User: The target is a chemotaxis protein from Bacillota, possibly a single domain.

Target: MKMDFSKDELAMVYQYAAGTKDDTLAGLKEIVPVIRDRQTREIVESTIRKLDAIPEPECRRFIADTKQHFIQKRDNSIRRRLAEARAQTRTQKPQTKRKQPDRERS

Starting nanobody: EVQLVESGGGLVQPGRSLTLSCAASGFILLIIEMGWYRQAPGKQRELVAAIVADRAFYADSVKGRFTISRDNAKNSIYLQMNSLRPEDTALYYCAAEIFLPDGKTYWGQGTQVTVSS

Modelled complex:
Amino acid sequence: MKMDFSKDELAMVYQYAAGTKDDTLAGLKEIVPVIRDRQTREIVESTIRKLDAIPEPECRRFIADTKQHFIQKRDNSIRRRLAEARAQTRTQKPQTKRKQPDRERS
Amino acid sequence: EVQLVESGGGLVQPGRSLTLSCAASGFILLIIEMGWYRQAPGKQRELVAAIVADRAFYADSVKGRFTISRDNAKNSIYLQMNSLRPEDTALYYCAAEIFLPDGKTYWGQGTQVTVSS
Repeated sequence: MKMDFSKDELAMVYQYAAGTKDDTLAGLKEIVPVIRDRQTREIVESTIRKLDAIPEPECRRFIADTKQHFIQKRDNSIRRRLAEARAQTRTQKPQTKRKQPDRERS
Repeated sequence: EVQLVESGGGLVQPGRSLTLSCAASGFILLIIEMGWYRQAPGKQRELVAAIVADRAFYADSVKGRFTISRDNAKNSIYLQMNSLRPEDTALYYCAAEIFLPDGKTYWGQGTQVTVSS
């Protein structure tokens, strides 16, 4: 079975992803002392333990796959927001163009 | 607490350039996305550009003219705006989605860009 990472732990892997296991772990370990919230610290420490348990080169592959998944999810969200703005513009008709014919006769 | 501060707005002539800056400060663990939005008077706020990791996205109206970039060491993003047009006139906002601890989106107060003769 794959290592069981929570959504929050995967987000930490994504944010601190580097090219190797050791570089990624180093970045995560550097922030632990500045975390004031207990729940957040536990998430980061758990992430460190779970990554440390994965040997290279499997760990760097997992890190890269996790980063790619998060990037794709965010890309889709951004493209949706851009498409929604365009759709709103297309449904608005100019106020100066009238649907009724002009008054040709008098 | 997290704060976003925009700068670099101003009054410029059409065809000129401006660079907007946005610096995030405070206790920040994880920034998922940063971006620039704009709101012209009487219009809805619209996404102009966004950056996720090193991937940039642009609204069609600014593509090829605007460039977003990020400095991870300073938790900052920039918007280089070239070939400015009067229709780019708006209040420009920086936004950051910060995942931990509570998944909030933070907004700056905005910086005005006015493109006029």

How does the binder sit?

Reply: Every structure and binding outcome here is computed, not measured. Numbering runs sequentially along each chain, without an antibody scheme.

The binder's Phe27, Leu29 and Leu30 in CDR1, with Phe99 and Leu100 in CDR3, cover a target patch that includes Ala11, Ile35 and Thr40. CDR2 rests along a target helix around Ile78. Salt bridges join binder Glu33 to target Arg74 and Arg81, binder Glu97 to Arg74, binder Arg55 to Asp75, and binder Asp60 to Arg86.

User: Would the L30F/A53G/D54G/I98R variant be a stronger or weaker candidate?

Reply: Weaker, by prediction. Binder Leu30 originally meets target Ala11 and Gln15, and Ala53 meets target Ile71; the other two lack steady contacts. The variant cannot be placed reliably, and no single mutation can be blamed.

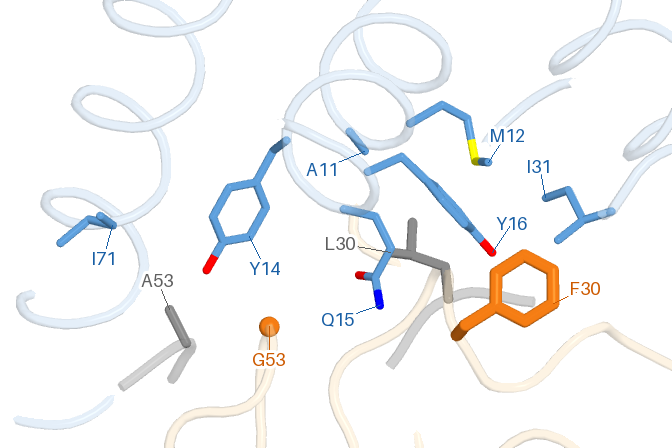
L30F and A53G near target Ala11, Gln15 and Ile71, with old side chains gray, new ones orange and target residues blue. In every panel, a dashed line is a polar contact in that particular model; some don't hold up in repeat predictions, and the text doesn't count them.

User: True or false: F27L/R55Q/F57N changes predicted binding very little.

Reply: False; predicted binding deteriorates. The binder gives up aromatic rings against target Val34, Ile35 and Ile78, plus the charge paired with target Asp75. Any of these might matter, but no dependable pose emerges.

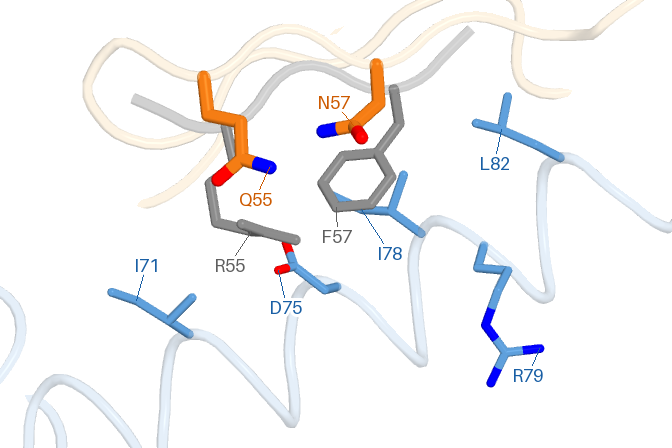
F57N and R55Q near target Ile71, Asp75 and Ile78.

User: Good or bad for binding: F99L?

Reply: Good, the prediction says, making this the incumbent, the best design so far and the base for further mutations. Binder Phe99 touches target Lys7, Asp8 and Ala11. Leucine keeps only Ala11, while binder Leu29 gains target Ile31. Perhaps the smaller side chain lets the loops settle better.

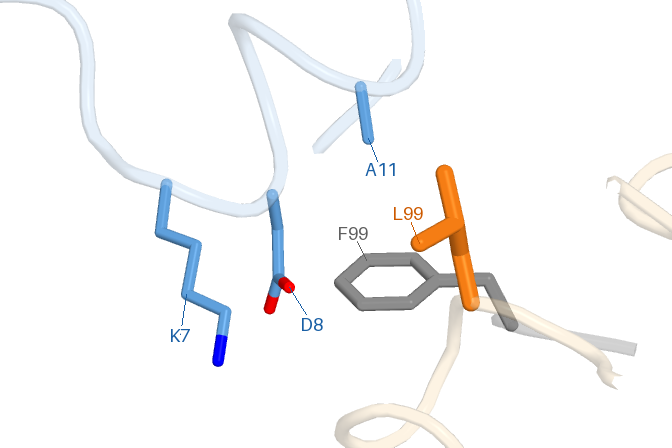
F99L beside target Lys7, Asp8 and Ala11.

User: Would A50L make a stronger or weaker candidate?

Reply: Much weaker, by prediction. Binder Ala50 sits against target Ile78, and with leucine the pose becomes uncertain. There is probably room for little more than a methyl group.

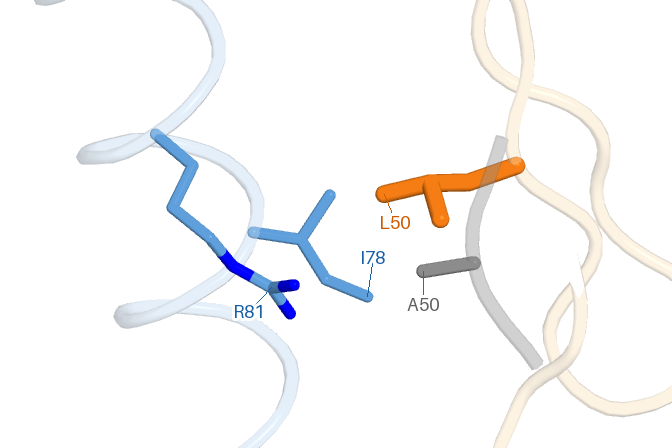
A50L beside target Ile78 and Arg81.

User: True or false: E33S/F57D/E97W makes little difference.

Reply: False; modelled binding deteriorates sharply, with no trustworthy pose. Both binder glutamates that pair with target Arg74 disappear, and an acid replaces the ring beside target Asp75, possibly repelling it.

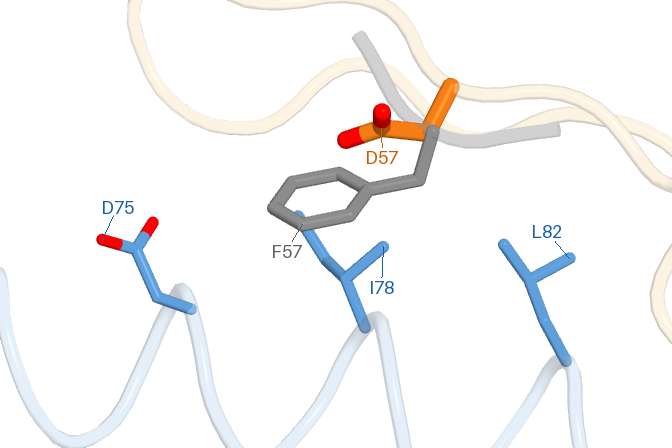
F57D beside target Asp75, Ile78 and Leu82.

User: Good or bad: L29F/E33M/F57K/E97D?

Reply: Very bad for predicted binding. Binder Leu29 grows bulkier beside target Ile31, Glu33 loses its charge, Phe57 loses its ring, and Glu97 shortens its reach toward target Arg74. The variant's placement is too uncertain to show which matters.

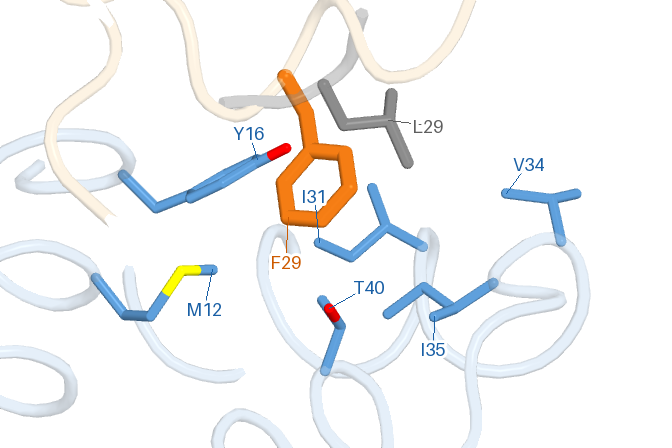
L29F, overlaid on the earlier pose, near target Tyr16, Ile31 and Val34.

User: Is I31L/R55Y/L99M/L100D a stronger or weaker candidate?

Reply: Far weaker, as modelled, and without a settled pose. Binder Ile31 grazes target Gln15, Arg55 pairs with target Asp75, and Leu99 meets target Ala11. Binder Leu100 lies against target Asp8, Met12, Thr40 and Ile43, a plausibly hostile setting for aspartate, though this trial doesn't isolate it.

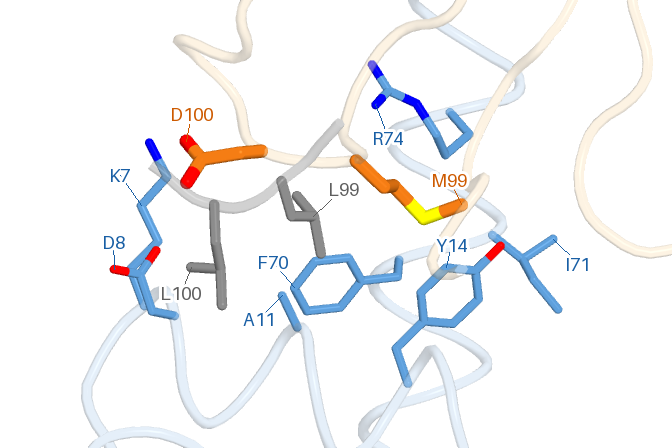
L100D and L99M, overlaid on the earlier pose, near target Asp8, Ala11 and Tyr14.

User: True or false: E33K/R55Q/D102R changes little.

Reply: False; expected binding falls steeply, and the pose is unresolved. Lysine puts a positive charge where binder Glu33 pairs with two target arginines, suggesting repulsion. The binder also loses its charged partner for target Asp75 and reverses a charge near target Lys7 and Asp8.

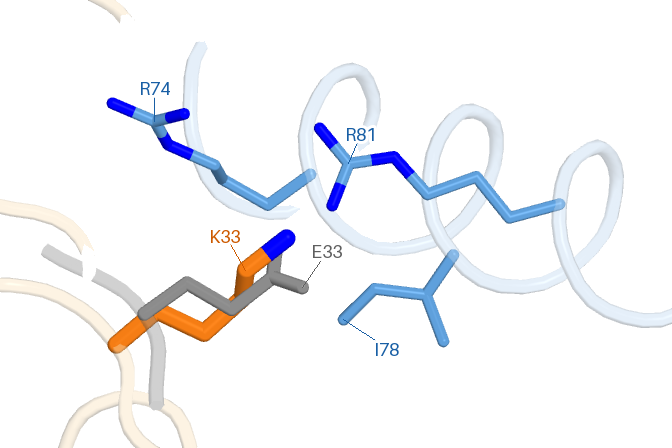
E33K beside target Arg74, Ile78 and Arg81.

User: Good or bad: E33W/F57I/A59W?

Reply: Very bad, by prediction. Tryptophan cannot replace binder Glu33's salt bridges, Phe57's ring leaves target Ile78, and Ala59 becomes bulky near target Leu82. Lost charge and crowding are both plausible, with no reliable structure to decide.

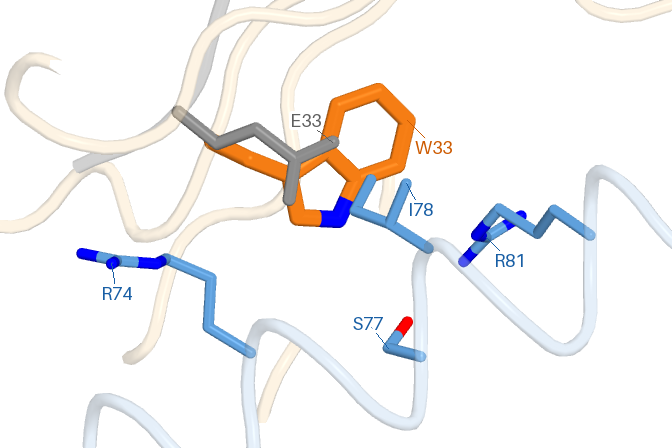
E33W near target Arg74, Ser77, Ile78 and Arg81.

User: Would I32V be stronger or weaker?

Reply: Weaker, the prediction suggests. One carbon smaller, binder Val32 only grazes target Arg74, where isoleucine packs. Binder Leu29 also loses its backbone hydrogen bond to target Tyr16, and Leu30 loses target Met12, so isoleucine may help seat CDR1.

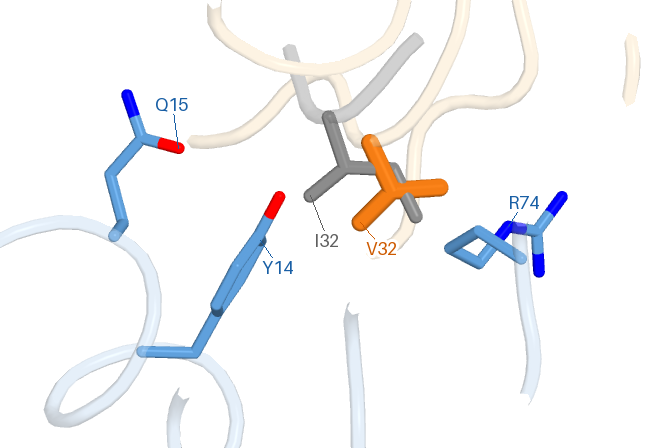
I32V beside target Tyr14, Gln15 and Arg74.

User: True or false: L29M/L30I/F57N/L99V hardly matters.

Reply: False; computed binding deteriorates. Binder Ile30 adds target Gln15, Asn57 hydrogen-bonds to target Asp75, and Val99 keeps target Ala11. But binder position 29 loses its bond to target Tyr16 and its packing against target Ile31. Together with lost framework contacts, that may outweigh the gains.

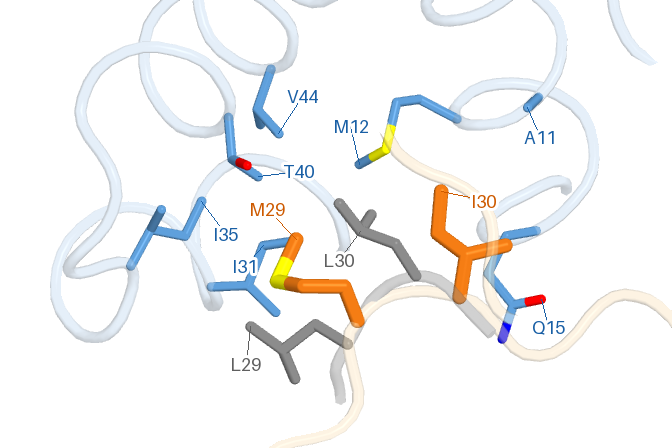
L30I and L29M near target Met12, Gln15 and Ile31.

User: Good or bad: L30F/L100I/P101L?

Reply: Very good for predicted binding, and it becomes the incumbent. Where binder Leu30 meets only target Met12, Phe30 also reaches target Ile31, Ile35, Thr40 and Val44, apparently filling a largely hydrophobic pocket. Binder Ile100 keeps target Asp8 and Met12. Binder Leu101 touches target Gln39 and makes a backbone hydrogen bond to Asp8, perhaps through the amide hydrogen that proline lacks. Binder Leu99 gains target Tyr14 and Phe70.

Credit belongs to the combination: L30F also appears in the first trial's weaker variant.

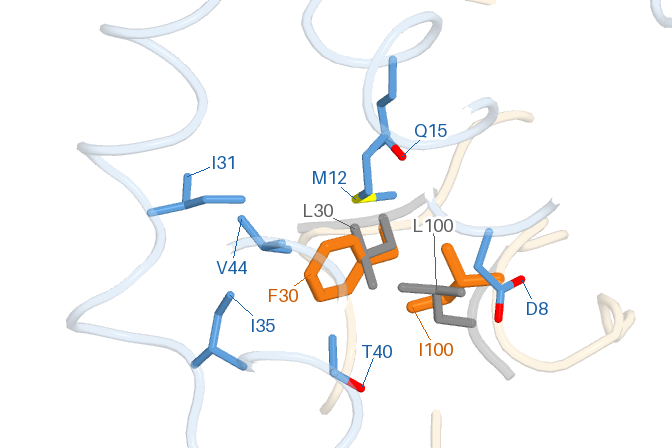
L30F and L100I near target Asp8, Met12, Ile35 and Val44.

User: Is L29Y/F30Y/R55Y/F57I stronger or weaker?

Reply: Much weaker, as predicted from a shifted pose. Binder Tyr30 retains only target Met12 and Thr40, perhaps because its hydroxyl suits the pocket poorly. Binder Tyr29 gains target Ile31 and Val34, Tyr55 swaps the salt bridge to target Asp75 for a hydrogen bond, and Ile57 loses that aspartate.

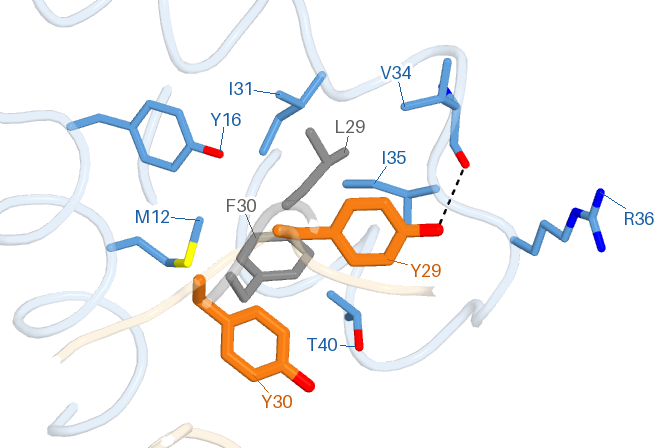
F30Y and L29Y near target Met12, Tyr16, Ile31 and Thr40.

User: True or false: A53G/E97T/D102G/G103E changes little against the incumbent.

Reply: False; predicted binding improves, and all four mutations carry forward. The salt bridge to target Arg74 passes from binder Glu97 to Glu103, possibly at a better angle. Neither new glycine makes substantial contact, while binder Ile100 gains target Thr40. Their separate contributions are unknown.

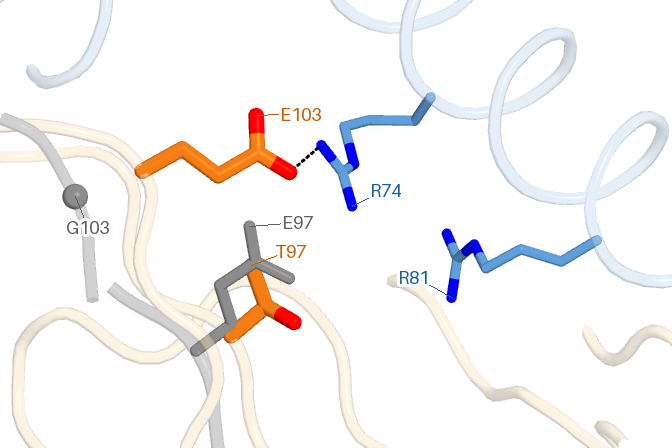
E97T and G103E with target Arg74 and Arg81.

User: Good or bad: L29S/V52I/A59M/E103Y?

Reply: Bad, according to the prediction. Binder Tyr103 gives up the bridge to target Arg74, and Ser29 keeps its backbone bonds but loses target Ile31. Binder Ile52 adds packing against target Arg74 and Ile78, apparently too little to compensate, while Met59 only brushes target Leu82.

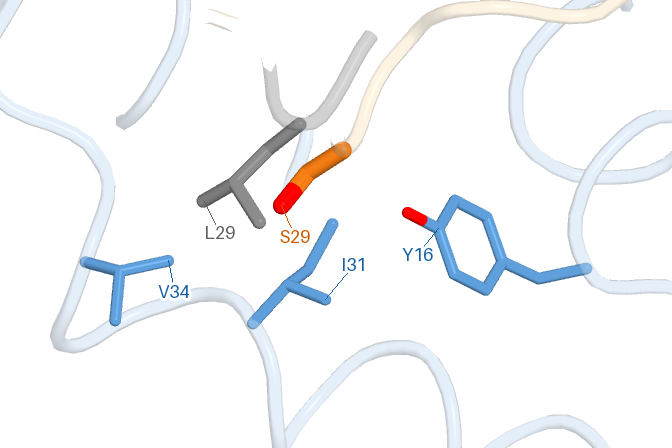
L29S near target Tyr16, Ile31 and Val34.

User: Would T97I be stronger or weaker?

Reply: Neither; it is predicted to be about equivalent, so binder Thr97 stays. Both side chains merely skim target Arg74, suggesting this position now contributes little.

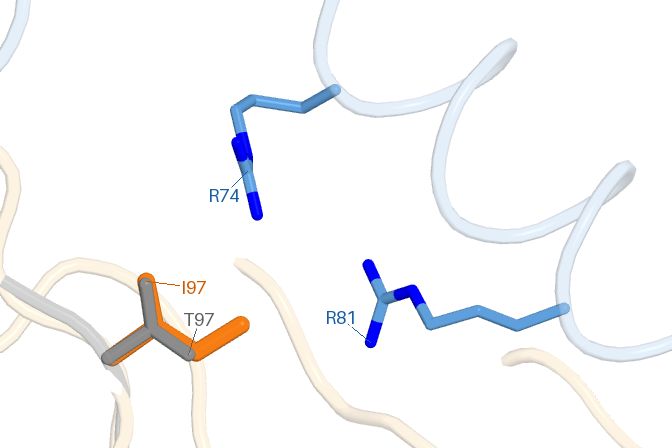
T97I near target Arg74 and Arg81.

User: True or false: F27V/E33Q/R55K has little effect.

Reply: False; modelled binding deteriorates greatly and the binder moves. Its Gln33 is about glutamate's size but neutral, losing the bridges to target Arg74 and Arg81. Binder Val27 loses target Thr40, while Lys55 still pairs with target Asp75 but approaches the like-charged Arg79. Lost charge is a likely contributor.

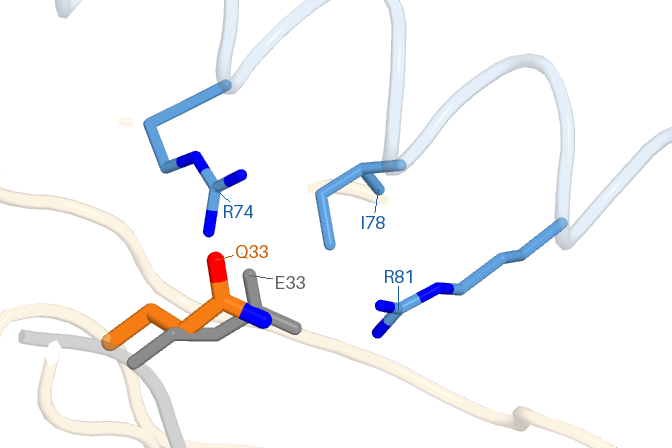
E33Q beside target Arg74, Ile78 and Arg81.

User: Good or bad: R55Y alone?

Reply: Neither, by prediction, so the incumbent stands. Binder Tyr55 trades the bridge to target Asp75 for packing against target Arg103, and Phe30 loses target Val44. That bridge seems replaceable, so R55Y alone probably doesn't explain the earlier losses involving it.

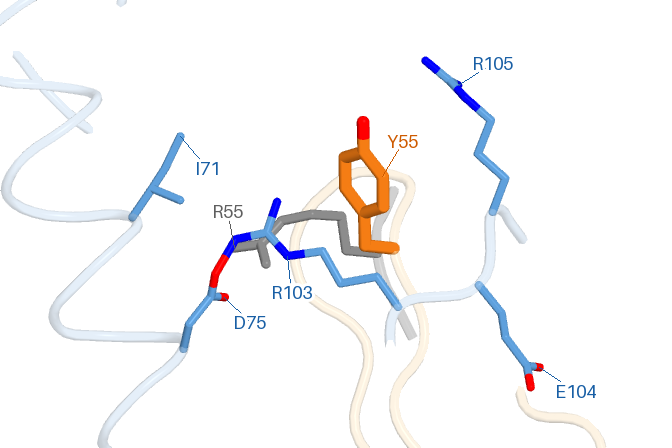
R55Y with target Ile71, Asp75 and Arg103.

User: Which design is best overall?

Reply: The one combining F99L, L30F/L100I/P101L and A53G/E97T/D102G/G103E. It is predicted to bind far better than the start, with a confidently modelled interface.

Final sequence: EVQLVESGGGLVQPGRSLTLSCAASGFILFIIEMGWYRQAPGKQRELVAAIVGDRAFYADSVKGRFTISRDNAKNSIYLQMNSLRPEDTALYYCAATILILGEKTYWGQGTQVTVSS

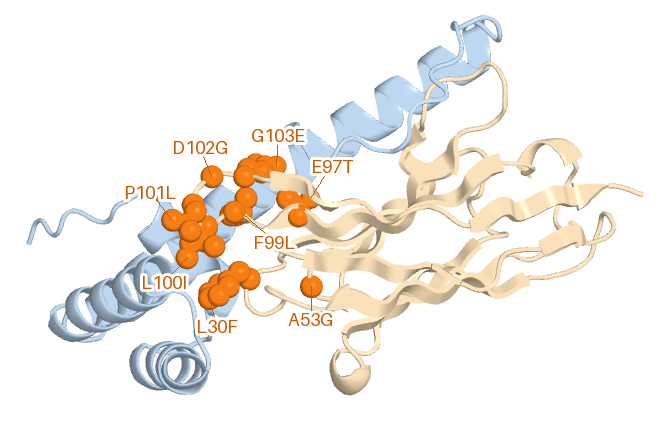
The final complex, target pale blue and binder pale orange, with side chains that differ from the start as orange spheres.

User: What does this target want from a binder?

Reply: The predictions favor hydrophobic packing in one region and acidic partners in another. Binder Phe30 occupies the pocket around target Met12 and Ile35, with aliphatic Leu99, Ile100 and Leu101 nearby and backbone hydrogen bonds from binder positions 29, 31 and 101.

Along the target's arginine-rich helix, they favor binder Glu33 between target Arg74 and Arg81, Glu103 as a second partner for Arg74, and Ile32 packed against it. Target Ile78 suits the binder's small Ala50 and aromatic Phe57. Every variant replacing Glu33 or Phe57 fares worse, though always alongside other mutations. Binder positions 55 and 97 tolerate some change in the final design.

The predictions argue against enlarging binder position 50 or trimming 32 and, less directly, against a hydroxyl at 30, an acid at 100, or removing the negative charge at 33 or 103.